# Reading a Minibinder Interface on Ribonuclease M5

The surface that this binder covers is a patchwork of helices and loops, with exposed aromatic rings, charged side chains and stretches of accessible backbone. It belongs to bacterial ribonuclease M5, an enzyme that matures 5S ribosomal RNA.

Target sequence: MKQKIKELIVVEGTTDVNFLQSFLDADFVTTSGSGITQETIDYIKEASKTRGVILLLDPDYPGEQTRKKISSQVSNVKHAFINPKNAKKNGKLGVAESSKEEVINALENIATFNEEQKTLSWEEFYELGLTGRSDSLKRRLLIEEHFHLGHGSAKTIFKRINGLGLTYDDLKKVVGD

Starting binder, 63 residues with four helices: MSRRTVEALRRLARELSRRNPSILADVGVYPEELPAYEAVLKEARPGEPLGEIFADVDARLEQ

Folding the sequences together gives this model.
């Protein structure tokens, strides 16, 4: 039997819906990429008040912008992140280009963020080598994997660290010196 | 702390000006955002905090 998901799952396109429906019993809505309409956002907002909402968007810049746009208008959205390393097929990147296992892992590691939290300063982020070093990408990737933050720019990861209430010490345990 | 911020700003400006993909990845900047970073850094004051640079970029991208 297909795994049942009560939350409305937000994806970019119909290719993603077709892929996910092969192994999930869920309701979906498509954003049609970065051109998501206000009508679609309002629909997502209403679903977030009842059944809940999971954002399962492509792990690239357009997907990050869409995720940001939805979460700026819809409180309490749940974030599922696909690792871009596991989401590429035939030169194409996205949810539909991943695997059942990658999607299930993303759904098992749902995140919610408190955007008003500030537990790490930019100076601390820099001190941890999460930007500004020749190995900063590697260090950010360790943090992203360990805390299930999804992949993103330094600015995005900084916000997600704070959104989860992670401290300097929490991060230092993972990246070290 | 402000001294380290100045060094970070200089480093960021130098690294972004080189447009090397591996350097951009280490700084953590999407290529799509590069024009916004360049515009912000052109107007940045000496010693401006790194957090303010990133916030100014976000504000510019949201327009």
């Amino acid at each position: 039997m297909k795994q049942k998901i009560k939350e409305l799952i937000v994806v970019e396109g119909t290719t993603d819906v077709n892929f996910l429906q092969s192994f999930l019993d869920a309701d979906f809505v498509t954003t049609s990429g970065s051109g998501i309409t206000q009508e679609t956002i309002d629909y997502i907002k209403e679903a977030s008040k009842t059944r809940g909402v999971i954002l399962l968007l492509d792990p690239d810049y357009p997907g990050e912008q869409t995720r940001k746009k939805i979460s700026s208008q819809v409180s309490n959205v749940k974030h599922a992140f696909i690792n871009p390393k596991n989401a590429k097929k035939n030169g194409k990147l996205g949810v539909a280009e991943s695997s059942k296992e990658e999607v299930i892992n993303a759904l098992e590691n749902i995140a919610t963020f408190n955007e008003e939290q500030k537990t790490l300063s930019w100076e601390e982020f820099y001190e941890l080598g999460l930007t500004g070093r020749s190995d900063s990408l590697k260090r950010r990737l360790l943090i992203e994997e360990h805390f299930h933050l999804g992949h993103g720019s330094a600015k995005t990861i900084f916000k997600r660290i704070n959104g989860l209430g992670l401290t300097y010490d929490d991060l230092k345990k993972v990246v070290g010196d | 702390m402000s001294r380290r911020t100045v060094e970070a700003l200089r480093r960021l400006a130098r690294e972004l000006s080189r447009r090397n993909p591996s350097i951009l990845a280490d700084v953590g900047v999407y290529p799509e955002e590069l024009p916004a970073y360049e515009a912000v850094l052109k107007e940045a004051r000496p010693g401006e905090p790194l957090g303010e640079i990133f916030a100014d970029v976000d504000a510019r991208l949201e327009q």

On the target, the site includes Tyr61, Glu64 and Lys68, a helix carrying Trp122 and Tyr126, the segment from Leu130 to Arg140, and the neighbourhood of Lys155. Every structure and every effect on binding described here is predicted by computation, not measured. Each mutant is made from and compared with the parent sequence, meaning the best design so far. Mutations always refer to the binder.

## 1. E33Q/F54M

In binder helix 3, Glu33 lies against target Tyr61 and forms a salt bridge with Lys155. Phe54, in helix 4, rests on target Trp122 and Lys155. With both replaced, predicted affinity falls sharply, and no reliable binding pose emerges. The lost charge, the lost ring or both could be responsible.

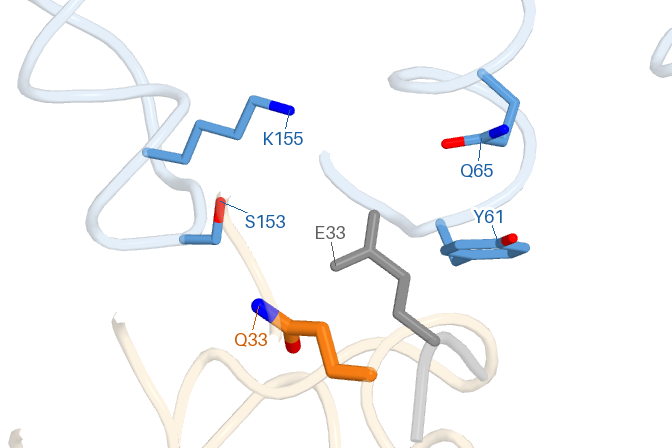
E33Q is shown with the old side chain in gray, the new one in orange, and target Tyr61, Gln65, Ser153 and Lys155 in blue. Only one of the repeated predictions is pictured each time, with dashes for its possible hydrogen bonds; the text goes by what most predictions agree on, which may be fewer bonds.

## 2. F54L

This mutant changes only the binder ring that meets target Trp122 and Lys155. Predicted affinity falls far below that of the parent sequence, and the binder cannot be placed with confidence. Leucine is still hydrophobic, so the size or flat face of phenylalanine probably matters.

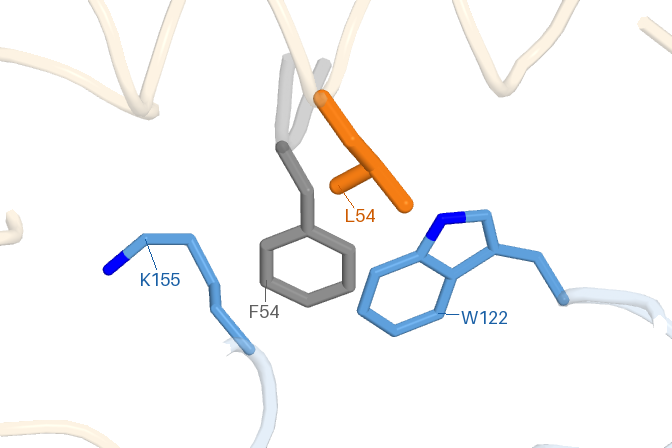
F54L is laid onto the parent's pose beside target Trp122 and Lys155.

## 3. D58H

Asp58, in binder helix 4, forms salt bridges with target Lys68, Lys155 and Lys159. Histidine here brings a large fall in predicted affinity and leaves the pose uncertain. A bulkier, mostly neutral ring is presumably a poor substitute for a carboxylate among positive charges.

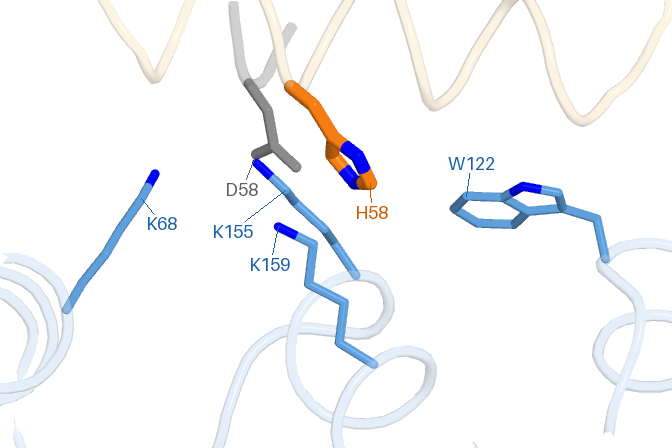
D58H appears with target Lys68, Trp122, Lys155 and Lys159.

## 4. V27I/Y37R

Val27, in binder helix 2, hydrogen-bonds through its backbone to target Thr131, while Tyr37, in helix 3, only grazes target Lys155. Predicted affinity falls steeply, with no dependable pose to inspect. Arginine might repel the lysine, or isoleucine might crowd the target loop, but the effects cannot be separated.

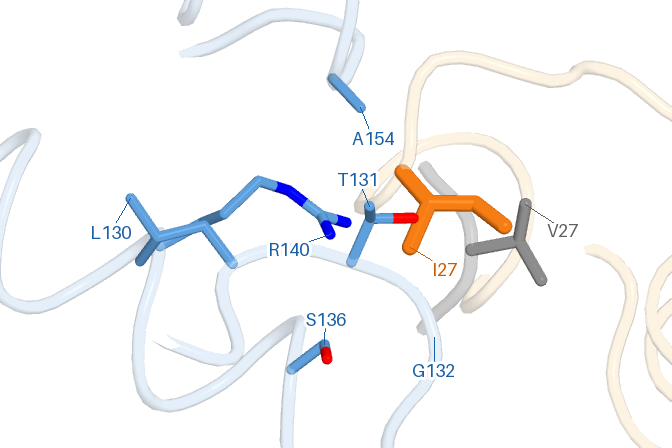
V27I is overlaid on the parent's pose near target Thr131, Gly132 and Arg140.

## 5. E32R/F54I

One mutation reverses the charge of binder Glu32, which leans on target Tyr61 from helix 3. The other replaces the Phe54 ring beside target Trp122 and Lys155. Together they make predicted affinity fall a long way, and the complex is no longer confidently modelled. Losing the ring may suffice, given F54L, so we learn little about position 32.

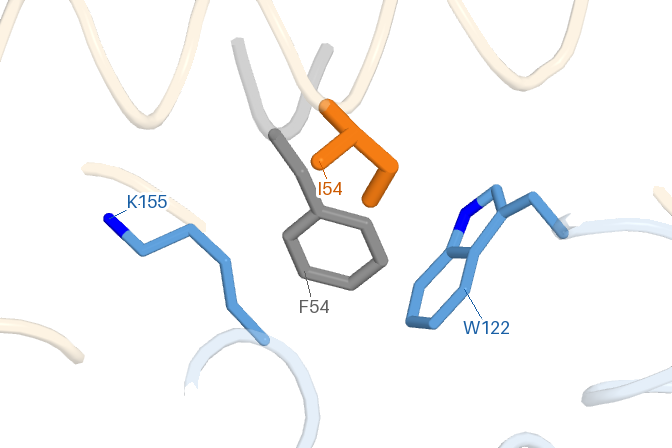
F54I is drawn next to target Trp122 and Lys155.

## 6. P35A/F54I

The same replacement of binder Phe54, against target Trp122 and Lys155, now accompanies a change at Pro35, a helix 3 residue with no lasting target contact. Again predicted affinity falls heavily, and no trustworthy pose results. The shared F54I is the natural suspect, although neither mutant isolates it.

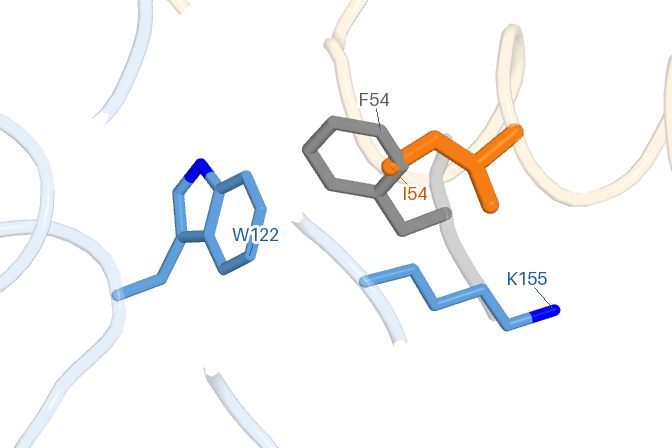
Target Trp122 and Lys155 are shown around F54I.

## 7. A8F/V27Y

Ala8, in binder helix 1, touches target Tyr126, and the backbone of binder Val27 bonds to target Thr131. When both become aromatic, predicted affinity rises, and this mutant becomes the parent sequence.

Phe8 reaches target Tyr126, Thr131 and Gly132, while Tyr27 keeps the backbone bond and also covers Gly132. Elsewhere, binder Asp26 gains contact with target Arg133 and binder Val57 with target Lys155, though binder Arg4 stops packing against target Glu127. The rings probably fill space along the target loop, but neither can be credited alone.

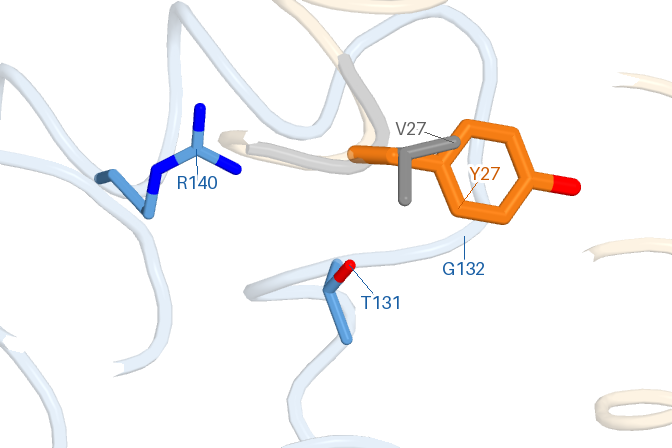
V27Y is shown with target Thr131, Gly132 and Arg140.

## 8. E62Q

In the new parent sequence, Glu62 of binder helix 4 forms a salt bridge with target Lys68. Swapping the acid for its amide causes a large fall in predicted affinity. Gln62 merely brushes target Gln65 and Lys68, and binder Arg11 loses a hydrogen bond to the backbone of target Gly132. Since the shape hardly changes, the missing charge is the likely cause.

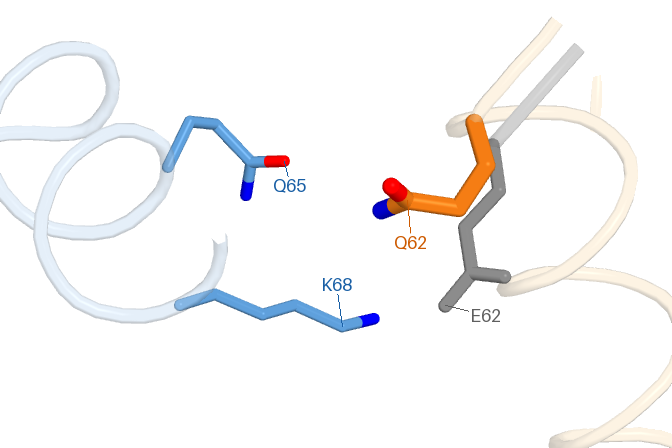
E62Q appears alongside target Gln65 and Lys68.

## 9. F54L

Leucine again replaces binder Phe54 at target Trp122 and Lys155, this time with A8F/V27Y present. Predicted affinity falls, though less than in mutant 2. Leu54 still touches both partners, but binder Val57 leaves target Lys155 and binder Glu62 loses its bridge to target Lys68. The added rings may help hold the pose even when position 54 fits less well.

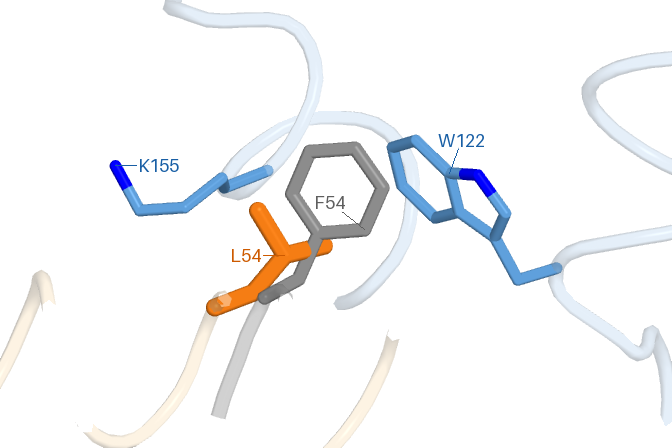
F54L is pictured with target Trp122 and Lys155.

## 10. Y30V

From a binder loop, Tyr30 nestles against target Tyr61, Glu64 and Ser153, and hydrogen-bonds to Glu64. With valine, predicted affinity falls drastically and the binder's placement becomes doubtful. A short, branched side chain probably cannot span this patch, and it offers no hydrogen-bonding group.

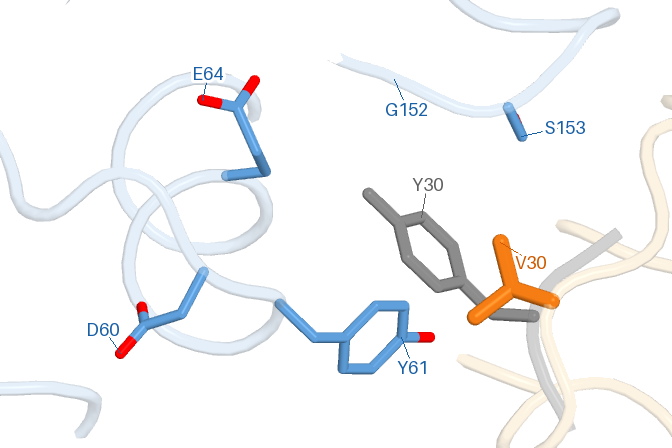
Y30V is shown among target Tyr61, Glu64, Gly152 and Ser153.

## 11. Y27I/F54L

Two binder rings become aliphatic: Tyr27, which meets target Thr131 and Gly132, and Phe54, which meets target Trp122 and Lys155. The result is a fall in predicted affinity. Leu54 retains its partners, while Ile27 keeps the backbone bond but loses Gly132. Binder Asp26 and Val57 also slip from target Arg133 and Lys155, respectively. F54L alone gives a comparable fall, so the cost of Y27I is unclear.

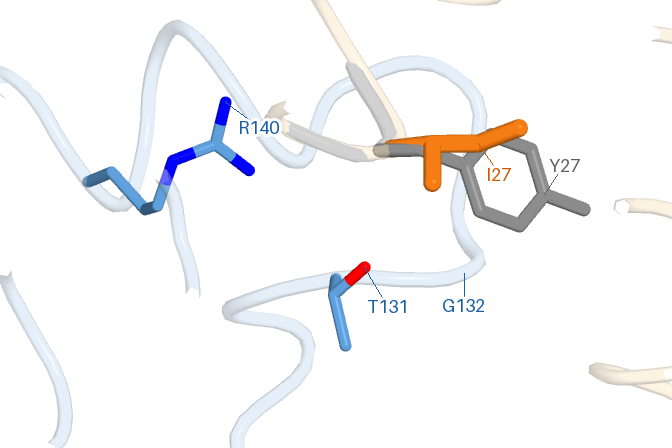
Y27I is drawn with target Thr131, Gly132 and Arg140.

## 12. L50I

Leu50, in binder helix 4, sits against target Trp122 and Glu123 in the parent sequence, with a backbone hydrogen bond to Glu123. Predicted affinity rises with isoleucine, and L50I joins A8F/V27Y in the parent sequence.

Ile50 itself touches only Trp122. However, binder Ser2 now contacts target Glu123, binder Thr5 hydrogen-bonds to it, and binder Phe8 reaches Trp122. The binder gives up its Arg4 and Glu62 salt bridges and the Val57 contact with target Lys155. Moving the side chain's branch may let helix 1 settle more snugly, outweighing those losses.

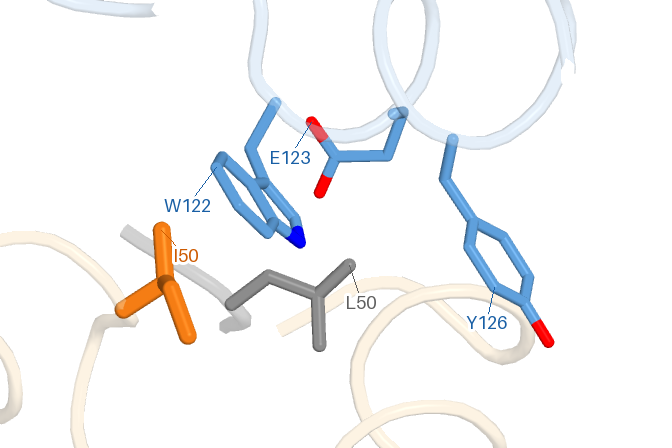
L50I appears beside target Trp122, Glu123 and Tyr126.

## 13. T5V/F8A

In binder helix 1, Thr5 hydrogen-bonds to target Glu123, and Phe8 lies across target Trp122, Tyr126 and Thr131. Removing both hydroxyl and ring makes predicted affinity fall sharply, leaving no convincing pose. The helix probably loses its grip, although we cannot divide the loss between the mutations.

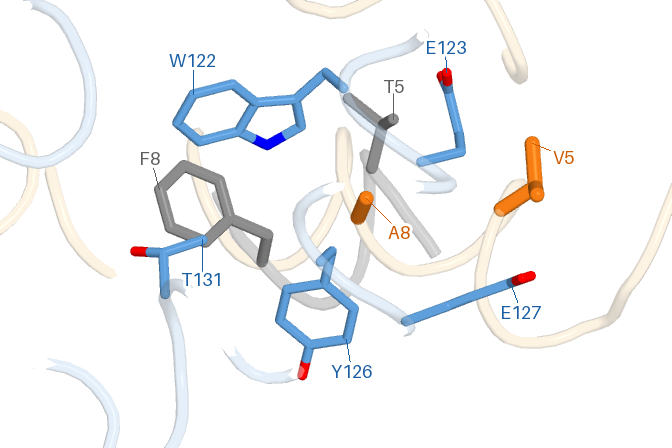
T5V/F8A is shown with target Trp122, Glu123, Tyr126 and Thr131.

## 14. F54Q

Glutamine puts a polar amide where binder Phe54 contacts target Trp122 and Lys155. Predicted affinity falls greatly, and the model yields no reliable arrangement of the two proteins. An amide is probably ill suited to covering a tryptophan ring and the hydrocarbon stem of a lysine.

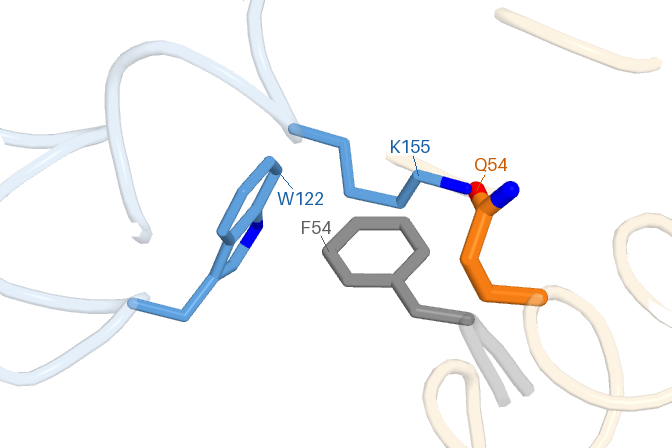
F54Q is seen near target Trp122 and Lys155.

## 15. F54D

Here an acid replaces binder Phe54 next to target Trp122 and the positively charged Lys155. The fall in predicted affinity is large. Asp54 touches Lys155 without forming a salt bridge and loses Trp122, while binder Ser2 loses its packing against target Glu123. A nearby opposite charge apparently cannot make up for aromatic packing.

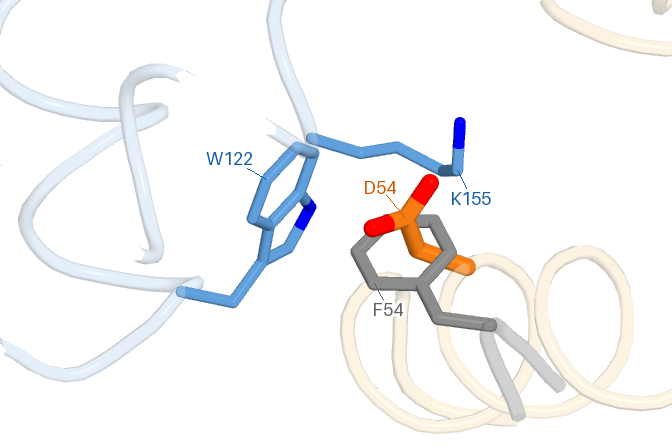
F54D is displayed with target Trp122 and Lys155.

## 16. Y27R

Binder Tyr27 covers target Gly132 and bonds through its backbone to Thr131. With arginine, predicted affinity falls steeply. Arg27 preserves both interactions, so its own contacts do not explain the result, but neighbouring Asp26 loses hydrogen bonds to the target backbone at Gly132 and Ser136. A positive charge near target Arg133 may unsettle this region.

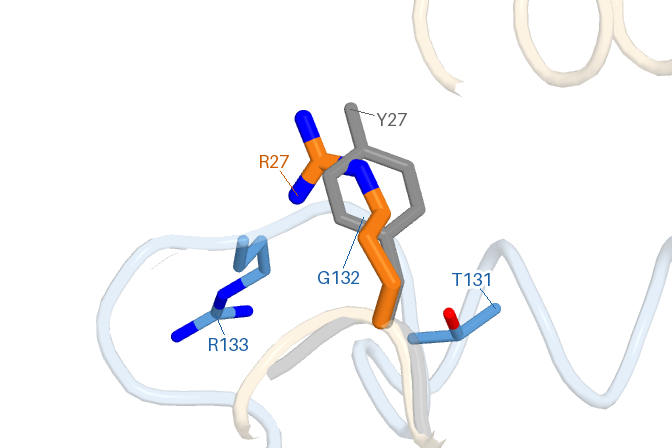
Y27R appears with target Thr131, Gly132 and Arg133.

## 17. R4I/E33K

Binder Arg4 now rests on target Tyr126, while binder Glu33 contacts target Tyr61 and pairs with Lys155. Predicted affinity falls far below the parent's, and the pose is unresolved. Repulsion between the new lysine and target Lys155 is plausible, but R4I may also contribute.

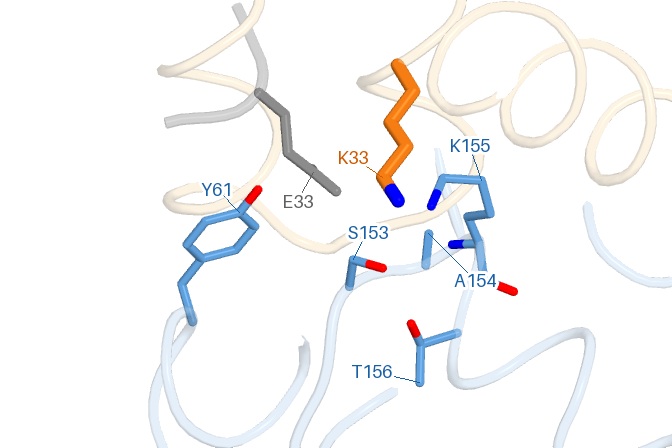
E33K is superimposed on the parent's pose near target Tyr61, Ser153 and Lys155.

## 18. Y27D

A short acid replaces binder Tyr27 at target Thr131 and Gly132. Predicted affinity falls by a wide margin. Asp27 makes only glancing contact with target Arg133 and Arg140. Binder Asp26 loses its hold on target Gly132 and Arg133, and binder Arg11 its hydrogen bond to target Tyr126. With both charges faring poorly, this position seems to prefer a neutral side chain.

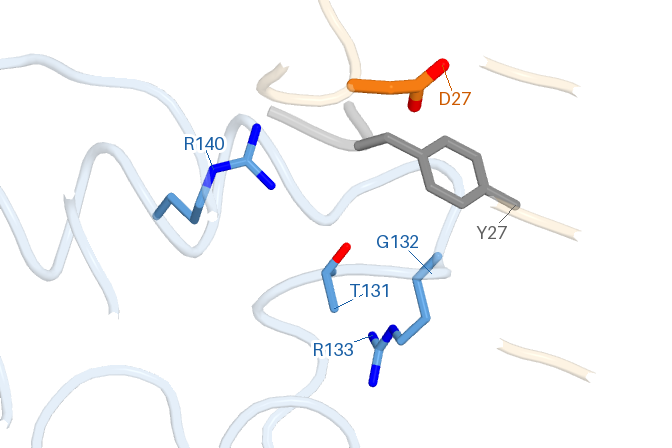
Y27D is shown near target Thr131, Gly132, Arg133 and Arg140.

## What this target wants from a binder

The best design is mutant 12, which carries A8F/V27Y/L50I and has a predicted affinity far above that of the starting binder.

Final sequence: MSRRTVEFLRRLARELSRRNPSILADYGVYPEELPAYEAVLKEARPGEPIGEIFADVDARLEQ

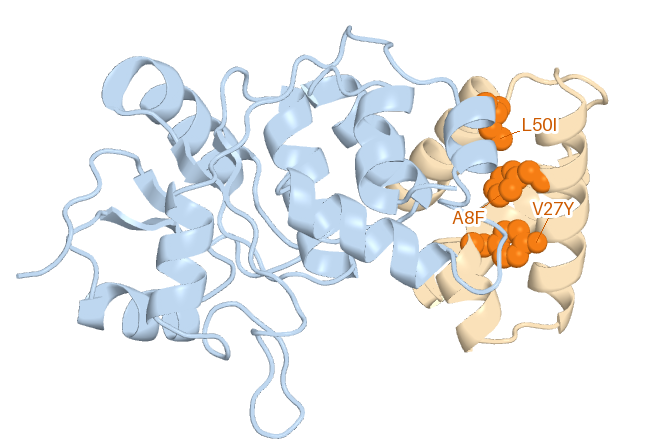
The whole final complex is shown with the target in pale blue, the binder in pale orange, and the side chains changed by A8F/V27Y/L50I as orange spheres.

The predictions favor a hydrophobic cluster around target Trp122, supplied by binder Phe8, Ile50 and Phe54. Isoleucine outperforms leucine at position 50, and no tested replacement matches phenylalanine at 54. Along the target loop at Thr131 and Gly132, they favor binder Phe8 and Tyr27 as a pair, with binder Asp26 hydrogen-bonding to the exposed backbone. Binder Tyr30 provides both a ring and a hydrogen bond at target Tyr61 and Glu64.

Opposite the target's lysines, the predictions favor acidic side chains, most clearly binder Asp58. Binder Glu33 also looks useful, though it is never changed alone. Binder Glu62 outperforms glutamine, but its salt bridge is absent from the final model.

To preserve predicted affinity, avoid shrinking the binder's interface rings, placing either charge at position 27, or removing the acids that face the target's lysines.